Biochemist: The target is a DUF952 domain-containing protein from Alphaproteobacteria: MITKLIYKIFTHEEWKNFQRKNFFFNSLDAESGFVHLSTKKQVEGTIKKYFFDQSILVLVSFKLADLKKNLKWEISRDGNLFPHFYGTLDIKKVYNFKIIRQSL

The starting antibody Fv, numbered sequentially along each chain, is: VH: EVQLVESGGGLVQPGGSLRLSCAASGFTFSDYIMNWVRQAPGKGLEWVSYIYQNAAITYYADSVKGRFTISRDNAKNSLYLQMNSLRAEDTAVYYCARRLPRRLPRGRVKVSDYWGQGTLVTVSS VL: DIVMTQSPLSLPVTPGEPASISCRSSQSLLDIEDDNYLDWYLQKPGQSPQLLIYLGSDRASGVPDRFSGSGSGTDFTLKISRVEAEDVGVYYCMQKRDLRTFGQGTRLEIK

Modelled complex:
């Protein structure tokens, strides 16, 4: 059985805060009213476009099944469907994570 | 009808404390991020603080960090601002404000913003 | 903090003529999903502020279509195609990409 995953891209400081507080919500997500998530196919493009100035990122995965009750797929301004989580991410739901190092 | 009513303003000496309240009605209060924004007499707007729906996530402007505490009681539909160590530069009308969550463009639900009428805080010897 | 700079700070306008207000941020406000995290507010004399434009270009509920927002990244413009007497007040831009910061305000007056 294939586990379907959904992703959140964290800055290094955001990842440290998430581990310390056991839940996550940043300023951007607060203004949006939901947590911005990405599919596997959306991750690379999102990093290149919006996180190019970060030397360290943390790619965190969650099981889609754990989030789906509060997950909505909504069209963004660029015309693509993005997963939006109407809730707060819980550290106990983290499936896996990967540190991404970028040359600036 | 959405209503936000601030109260608790008044005259206070420097170093004193005040607690502001904002009573909300006409919407599901617990679904919304709530803000305090202030405006010194004759001056521009200054964001003060906001609090997330679950009350555990708070943010402050540098000018008030350590002195002001935002809180909410979702059961009472109320937002609070505890202001300690008040200074003359804290003199302002304080507004309680609510923002609808973002909607994607392309014909989604229209966004509205609601502000109370404000409550005046005067910090003077 | 992200600094927001408005120009002009005072804008006298003849009724019926267009008006334009500039807002510049110290950092890009463009973020995830191509949204610009920039709002415009109007505070009419004696009133609380009211939202005009959100996310750079979207009009809030009830805002007349003579108001439009444009720009992206660090440079934003609010335009009023034909100024009316009821448009008098102070216009603020506000960034919401990282906390919130208002511009200094632009006072629009009828001359």
């Amino acid at each position: 059985m294939i586990t379907k995953l959904i992703y959140k891209i964290f800055t290094h400081e955001e990842w440290k805060n998430f581990q310390r507080k056991n839940f996550f919500f940043n300023s951007l997500d607060a203004e949006s009213g939901f947590v911005h998530l990405s599919t596997k196919k959306q991750v690379e493009g999102t990093i290149k476009k919006y996180f190019f100035d970060q030397s360290i990122l943390v790619l965190v995965s969650f099981k889609l099944a754990d989030l789906k009750k509060n997950l909505k797929w909504e069209i963004s301004r660029d015309g693509n469907l993005f997963p939006h989580f109407y809730g707060t991410l819980d550290i106990k739901k983290v499936y896996n994570f990967k540190i991404i190092r970028q040359s600036l | 009808e959405v209503q936000l009513v601030e109260s608790g303003g008044g005259l206070v000496q420097p170093g004193g404390s005040l607690r502001l309240s904002c009573a909300a009605s006409g919407f599901t209060f617990s679904d919304y991020i709530m803000n305090w924004v202030r405006q010194a007499p004759g001056k521009g707007l200054e964001w003060v603080s906001y609090i997330y729906q679950n009350a555990a996530i708070t943010y402050y402007a540098d000018s008030v960090k350590g002195r002001f505490t935002i809180s909410r009681d979702n059961a009472k539909n109320s937002l609070y601002l505890q202001m300690n160590s008040l200074r003359a530069e804290d003199t302002a009308v304080y507004y309680c404000a609510r923002r609808l969550p973002r909607r994607l463009p392309r014909g989604r639900v229209k966004v509205s913003d609601y502000w109370g009428q404000g409550t005046l805080v005067t910090v003077s010897s | 903090d992200i600094v927001m700079t408005q120009s002009p700070l005072s804008l006298p306008v003849t009724p019926g003529e267009p008006a334009s207000i500039s807002c510049r941020s110290s950092q890009s406000l463009l973020d995830i999903e191509d949204d610009n995290y920039l709002d415009w507010y109007l505070q009419k004399p004696g009133q609380s502020p009211q939202l005009l434009i959100y996310l750079g270009s979207d009009r809030a509920s009830g805002v007349p279509d003579r108001f439009s927002g444009s720009g992206s990244g660090t440079d934003f413009t609010l335009k009023i195609s034909r100024v009316e007497a009821e448009d008098v007040g102070v216009y603020y831009c506000m960034q919401k990409r990282d906390l919130r910061t208002f511009g200094q305000g632009t006072r629009l007056e009828i001359k």

How does it sit?

Structural biologist: The structures and binding effects here are all computed, and none is measured. Light CDR1 lies against target Leu28, His36, Tyr50 and His84, while light Asp35 and Asp58 pair with target Arg77. Heavy CDR2 covers target Phe25 to Ala30, and light CDR3 meets target Glu31. Our template is always the best design so far.

Biochemist: We begin with heavy Y59I and light E33A. Heavy Tyr59 grazes target Phe25, and light Glu33 hydrogen-bonds to target His36 and His84. What happens?

Structural biologist: The variant is a much poorer predicted binder, with no dependable pose. Alanine cannot reach the histidines, a plausible cause, though the heavy swap may contribute.

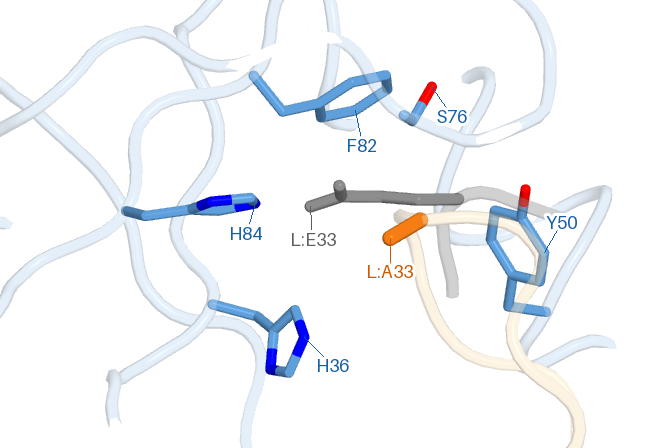
Light E33A near target His36, Tyr50 and His84, with the old side chain gray, the new orange and target residues blue. The close-ups each come from a single predicted structure, whose polar contacts are dashed; the discussion ignores those that don't recur across predictions.

Biochemist: What about heavy Y50H/P105S with light D35S? Heavy Tyr50 hydrogen-bonds to target Ser27, heavy Pro105 has no lasting contact, and light Asp35 pairs with target Arg77.

Structural biologist: The calculation strongly disfavors them, and the placement becomes uncertain. Losing the charge opposite Arg77 could matter, as could shortening the tyrosine or loosening heavy CDR3.

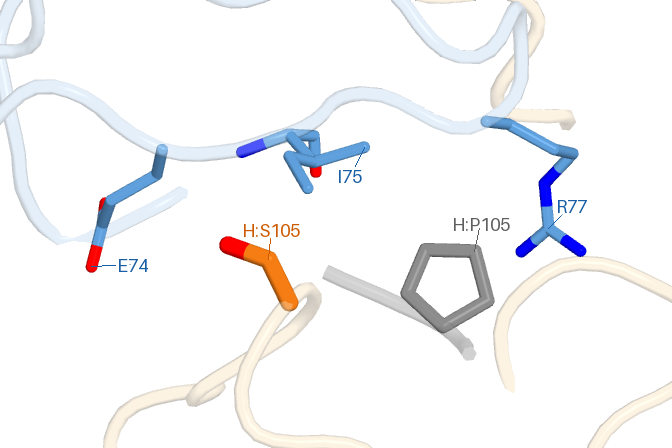
Heavy P105S, overlaid on the template's pose, near target Glu74, Ile75 and Arg77.

Biochemist: Next is light E33D/D34N. Glu33 bonds to the target histidines; Asp34 bonds to target Lys49 and Tyr50 but sits near target Asp78, a like charge.

Structural biologist: This is predicted to be very damaging, and no reliable complex emerges. Aspartate keeps the charge at 33 but is one carbon shorter, so reach may matter. Asn34 also gives up the salt bridge to Lys49.

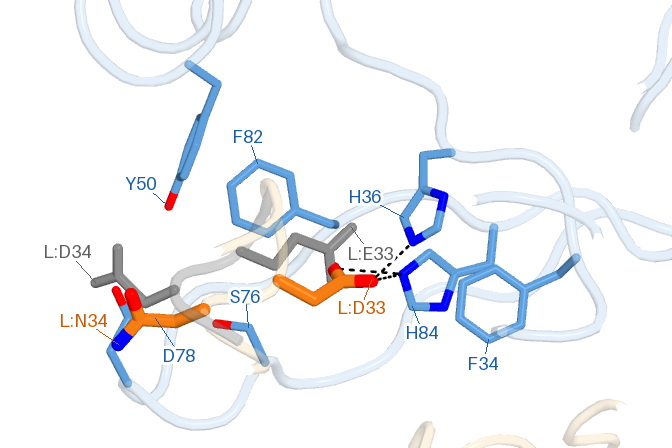
Light E33D/D34N near target His36, Tyr50, Asp78 and His84.

Biochemist: And heavy P101R with light D34G? Heavy Pro101 only brushes target Ser32 and Gly33, and light Asp34 lies between target Lys49 and Asp78.

Structural biologist: The pair gives a better predicted binder and becomes the template. Heavy Arg101 packs on target Ser32 and hydrogen-bonds to its backbone, while heavy Arg103 gains a salt bridge with target Glu74. Glycine sacrifices the Lys49 pairing but probably relieves repulsion from Asp78. Either swap could be responsible.

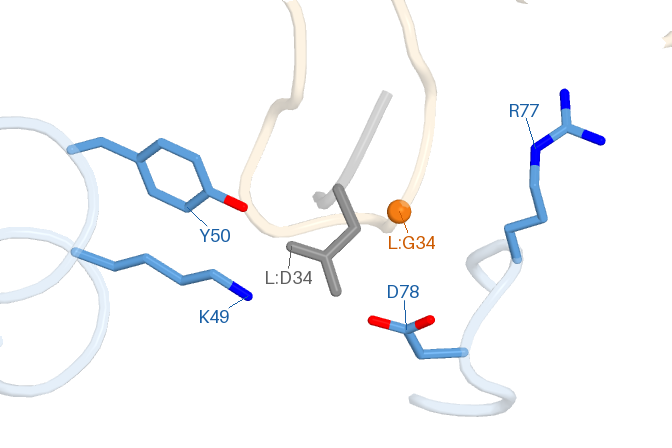
Light D34G near target Lys49, Tyr50, Arg77 and Asp78.

Biochemist: Now take heavy R103K with light Y37V. Heavy Arg103 bonds to target Glu74 and Tyr86, and light Tyr37 rests on target Leu28 and Glu31.

Structural biologist: That is inferior by the score. Lysine holds no lasting contact, and valine touches only Leu28. Positive charge alone seems insufficient at 103, perhaps because arginine's longer, forked tip bonds more readily, but the lost ring may also count.

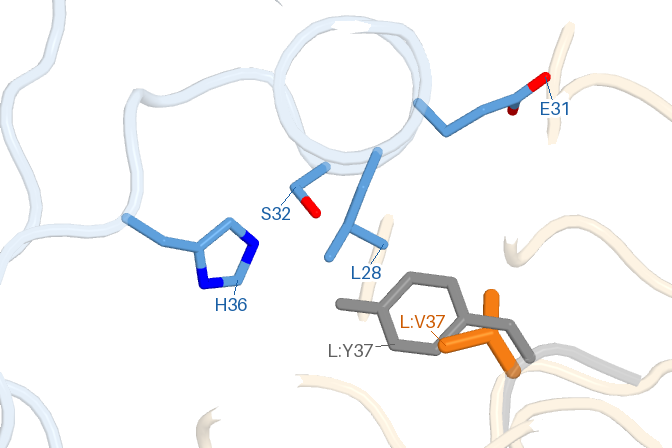
Light Y37V near target Leu28, Glu31 and Ser32.

Biochemist: How does heavy R101G/R103P fare? These arginines engage target Ser32 and Glu74, respectively.

Structural biologist: It is heavily disfavored by the calculation, with no trustworthy pose. Neither replacement offers a bonding side chain, and both could reshape heavy CDR3.

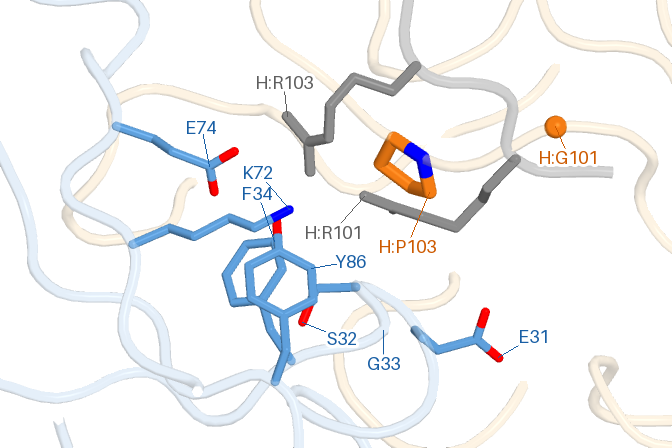
Heavy R101G/R103P, overlaid on the template's pose, near target Ser32, Glu74 and Tyr86.

Biochemist: Then come heavy Y52F and light D58N. Heavy Tyr52 lies on target Phe25 and Ala30, and light Asp58 forms a salt bridge with target Arg77.

Structural biologist: The result is a far poorer predicted binder that cannot be placed with confidence. Phenylalanine keeps the ring, so I suspect the neutralized partner of Arg77, though the swaps are not separated.

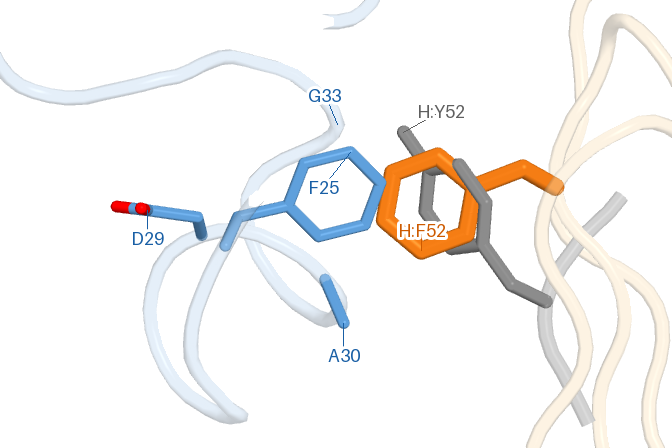
Heavy Y52F near target Phe25 and Ala30.

Biochemist: What of heavy Y52V with light Y37L? The heavy tyrosine covers target Phe25 and Ala30, the light one target Leu28 and Glu31.

Structural biologist: They are predicted to be damaging. Heavy Val52 touches target Phe25 and Thr88, light Leu37 only skims target Leu28 and Ser32, and heavy Tyr50 loses its bond to target Ser27. Aliphatic side chains apparently cover these helical patches less well than rings.

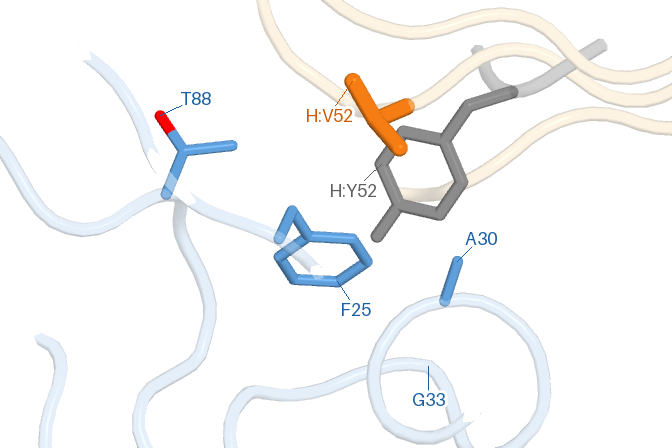
Heavy Y52V near target Phe25, Ala30 and Thr88.

Biochemist: In light CDR3 we have D98S/L99A. Asp98 hardly meets target Ser27, and Leu99 bonds to it through the backbone.

Structural biologist: The design is far inferior by the score and has no settled pose. The contacts don't explain this, since alanine keeps its backbone. A change in loop shape is possible.

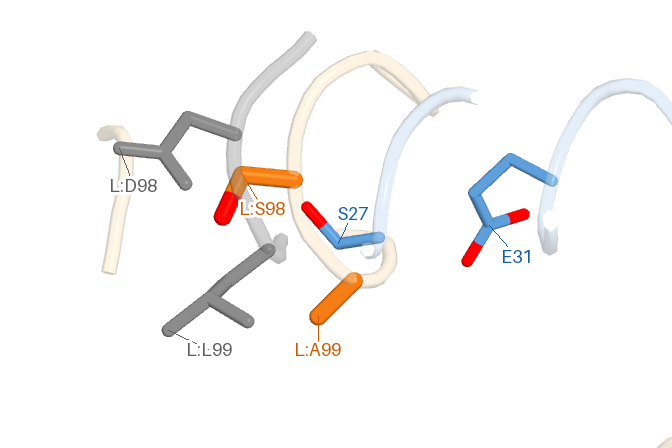
Light D98S/L99A near target Ser27 and Glu31.

Biochemist: Consider light D31Y/R97Y/D98N. Asp31 has a backbone bond to target Tyr50, Arg97 leans on target Leu28, and Asp98 grazes target Ser27.

Structural biologist: The calculation strongly favors this set, which becomes the template. Light Tyr31 packs on target Leu28 and His36 and hydrogen-bonds to target Asn26 and Asp29. Light Tyr97 also lies on Leu28, while light Asn98 has no steady partner. Rings around an exposed leucine plausibly bury it well, although no single swap can take the credit.

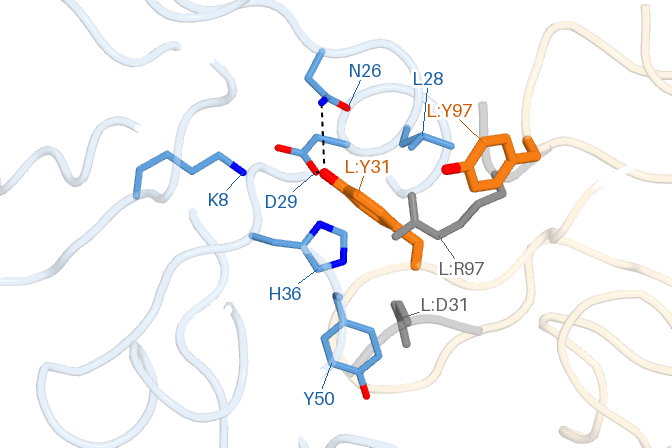
Light D31Y/R97Y near target Asn26, Leu28, Asp29 and His36.

Biochemist: What follows from heavy R103I with light L55I? Heavy Arg103 now lies on target Lys72 and pairs with Glu74; light Leu55 makes a backbone bond to target Arg77.

Structural biologist: A poorer predicted binder. Light Ile55 keeps its bond, and heavy Ile103 still touches Lys72 and Glu74, but without a salt bridge. That missing pairing is the likelier cost.

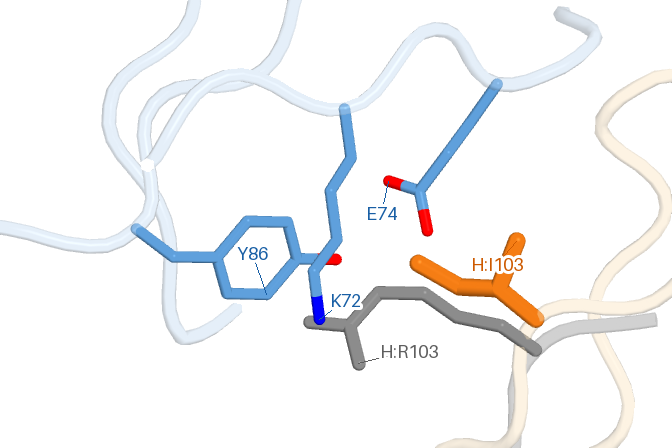
Heavy R103I near target Lys72, Glu74 and Tyr86.

Biochemist: And light Y31W/Y37S/S57Y? Tyr31 bonds to target Asn26 and Asp29, Tyr37 to target Leu28 and Ser32, and Ser57 to target Arg77.

Structural biologist: These are disfavored by the calculation. Light Trp31 packs on Leu28, Ser37 scarcely reaches it, and Tyr57 rests on Arg77. All three lose their hydrogen bonds, which suggests that packing alone is not enough.

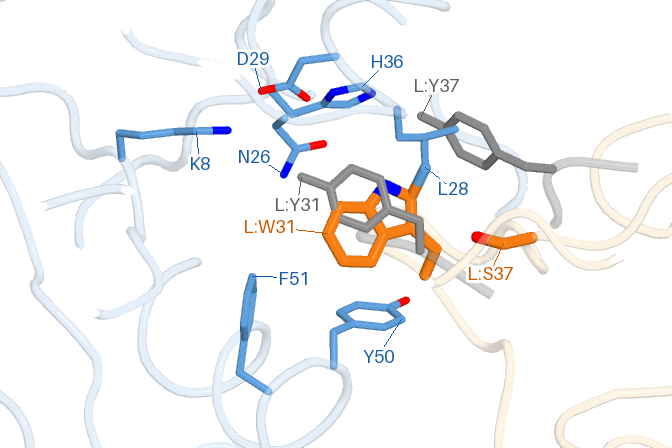
Light Y31W/Y37S near target Asn26, Leu28 and Asp29.

Biochemist: Here is heavy I57V with light I32Y/A60Y. Heavy Ile57 touches target Phe25, light Ile32 nestles among target His36, Thr46 and Phe51, and light Ala60 has no regular contact.

Structural biologist: By the score, it is inferior. Each position keeps the same partners, or none, so the contacts offer little explanation. Tyrosine may be too bulky for the niche at light 32.

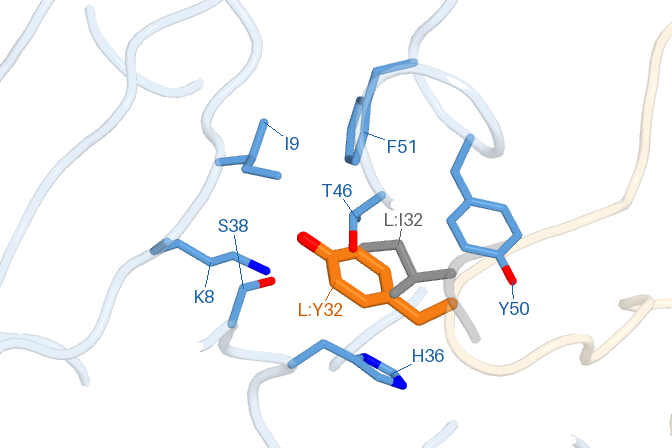
Light I32Y near target His36, Thr46 and Phe51.

Biochemist: How about light L30Y/Y37E? Leu30 packs on target Tyr50, and Tyr37 spans target Leu28, Glu31 and Ser32.

Structural biologist: The pair is predicted to be severely damaging. Light Tyr30 adds contact with target Lys49, but light Glu37 retains only packing on Leu28. Besides dropping the ring and its hydrogen bonds, it brings an acid near target Glu31, which probably repels it.

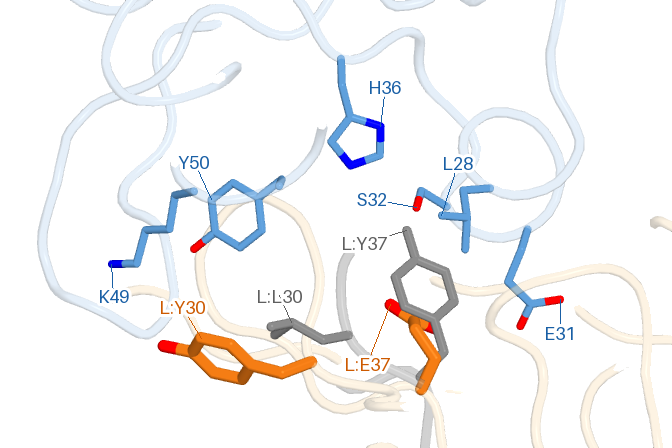
Light L30Y/Y37E near target Leu28, Glu31, Lys49 and Tyr50.

Biochemist: Next, heavy G107Y with light E33T/K96R. Heavy Gly107 bonds backbone to backbone with target Ile75, light Glu33 bonds to target His84, and light Lys96 touches target Glu31.

Structural biologist: That makes a much poorer predicted binder. Light Arg96 gains a salt bridge with Glu31, but heavy Tyr107 loses contact, and light Thr33 has only a backbone bond to target Arg77. As with alanine and aspartate, a shorter residue at 33 may fail to reach His84.

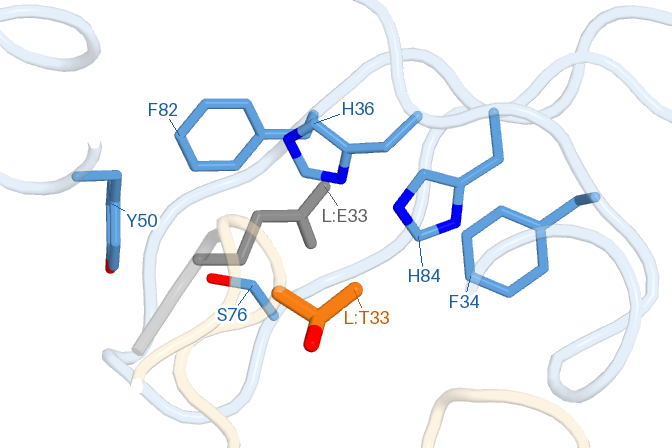
Light E33T near target His36, Phe82 and His84.

Biochemist: What does light D35K/K96R do? Asp35 pairs with target Arg77, and Lys96 lies against target Glu31.

Structural biologist: It is far inferior by the score. Light Arg96 again bridges to Glu31, while light Lys35 makes only glancing contacts. Facing Arg77 with a positive charge is the probable trouble, though Arg96 is not cleared.

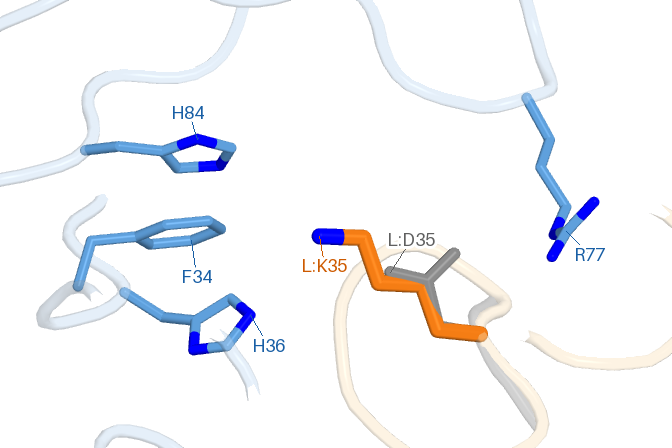
Light D35K near target Phe34, His36 and Arg77.

Biochemist: And heavy G107A with light G34I? Both glycines make backbone bonds, the heavy to target Ile75 and the light to target Tyr50 and Arg77.

Structural biologist: The calculation disfavors them sharply. Neither replacement holds a contact, the pose moves, and light Glu33 comes away from target His36 and Ser76. Glycine may permit a close approach or a backbone turn that these side chains obstruct.

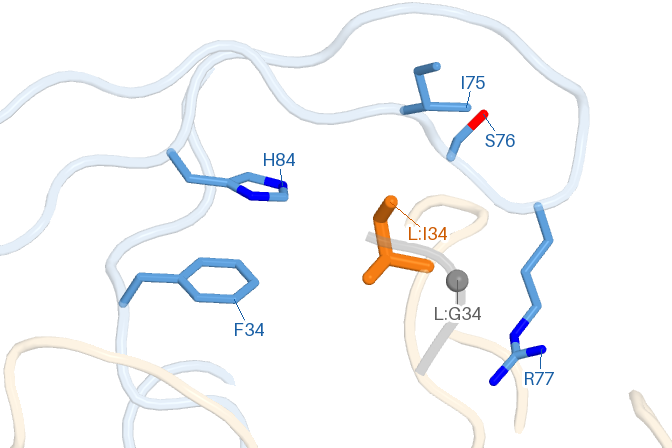
Light G34I, with the old binder overlaid on the new pose, near target Ile75, Ser76 and Arg77.

Biochemist: Now heavy D113E with light K96S. Heavy Asp113 has no steady target partner, and light Lys96 packs on target Glu31.

Structural biologist: This is predicted to be advantageous, and both swaps are kept. Heavy Glu113 remains off the target, and light Ser96 still touches Glu31. Heavy Tyr50 and Tyr59 regain bonds to the backbone of target Ser27 and Phe25. The smaller serine may let these loops settle, but an indirect effect of Glu113 is also possible.

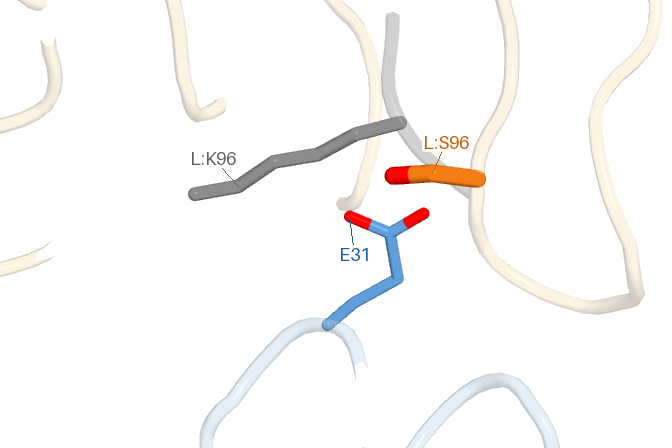
Light K96S beside target Glu31.

Biochemist: Which design comes out best overall?

Structural biologist: The one from that round, with heavy P101R/D113E and light D31Y/D34G/K96S/R97Y/D98N. It is a far better predicted binder than the start, with a confidently modelled interface: VH: EVQLVESGGGLVQPGGSLRLSCAASGFTFSDYIMNWVRQAPGKGLEWVSYIYQNAAITYYADSVKGRFTISRDNAKNSLYLQMNSLRAEDTAVYYCARRLRRRLPRGRVKVSEYWGQGTLVTVSS VL: DIVMTQSPLSLPVTPGEPASISCRSSQSLLYIEGDNYLDWYLQKPGQSPQLLIYLGSDRASGVPDRFSGSGSGTDFTLKISRVEAEDVGVYYCMQSYNLRTFGQGTRLEIK

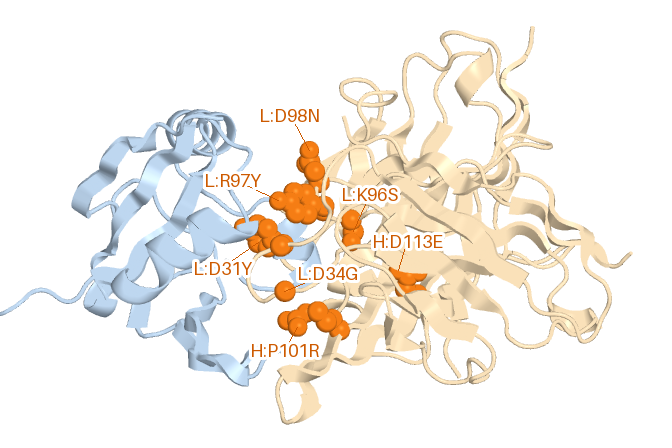
The whole final complex, with the target pale blue, the binder pale orange and side chains that differ from the start as orange spheres.

Biochemist: So what does this target want from a binder?

Structural biologist: The predictions favor tyrosines along its Phe25 to Ser32 stretch: light 31, 37 and 97 around Leu28, and heavy 50, 52 and 59 over Phe25, Ser27 and Ala30. They favor isoleucine at light 32 against target His36 and Phe51, and a full-length glutamate at light 33 for target His84.

Charges should be complementary, with light Asp35 and Asp58 facing target Arg77, heavy Arg103 facing Glu74, and heavy Arg99 and light Arg100 facing Glu31. Heavy Arg101 covers target Ser32. Glycines at light 34 and heavy 107 and serine at light 96 suit the close approaches.

Designs that shorten light Glu33, remove or reverse the acids by Arg77, replace light Tyr37 or heavy Arg103, or enlarge those glycines are all disfavored by the calculation. Because the swaps come in groups, each preference for a single position remains an inference.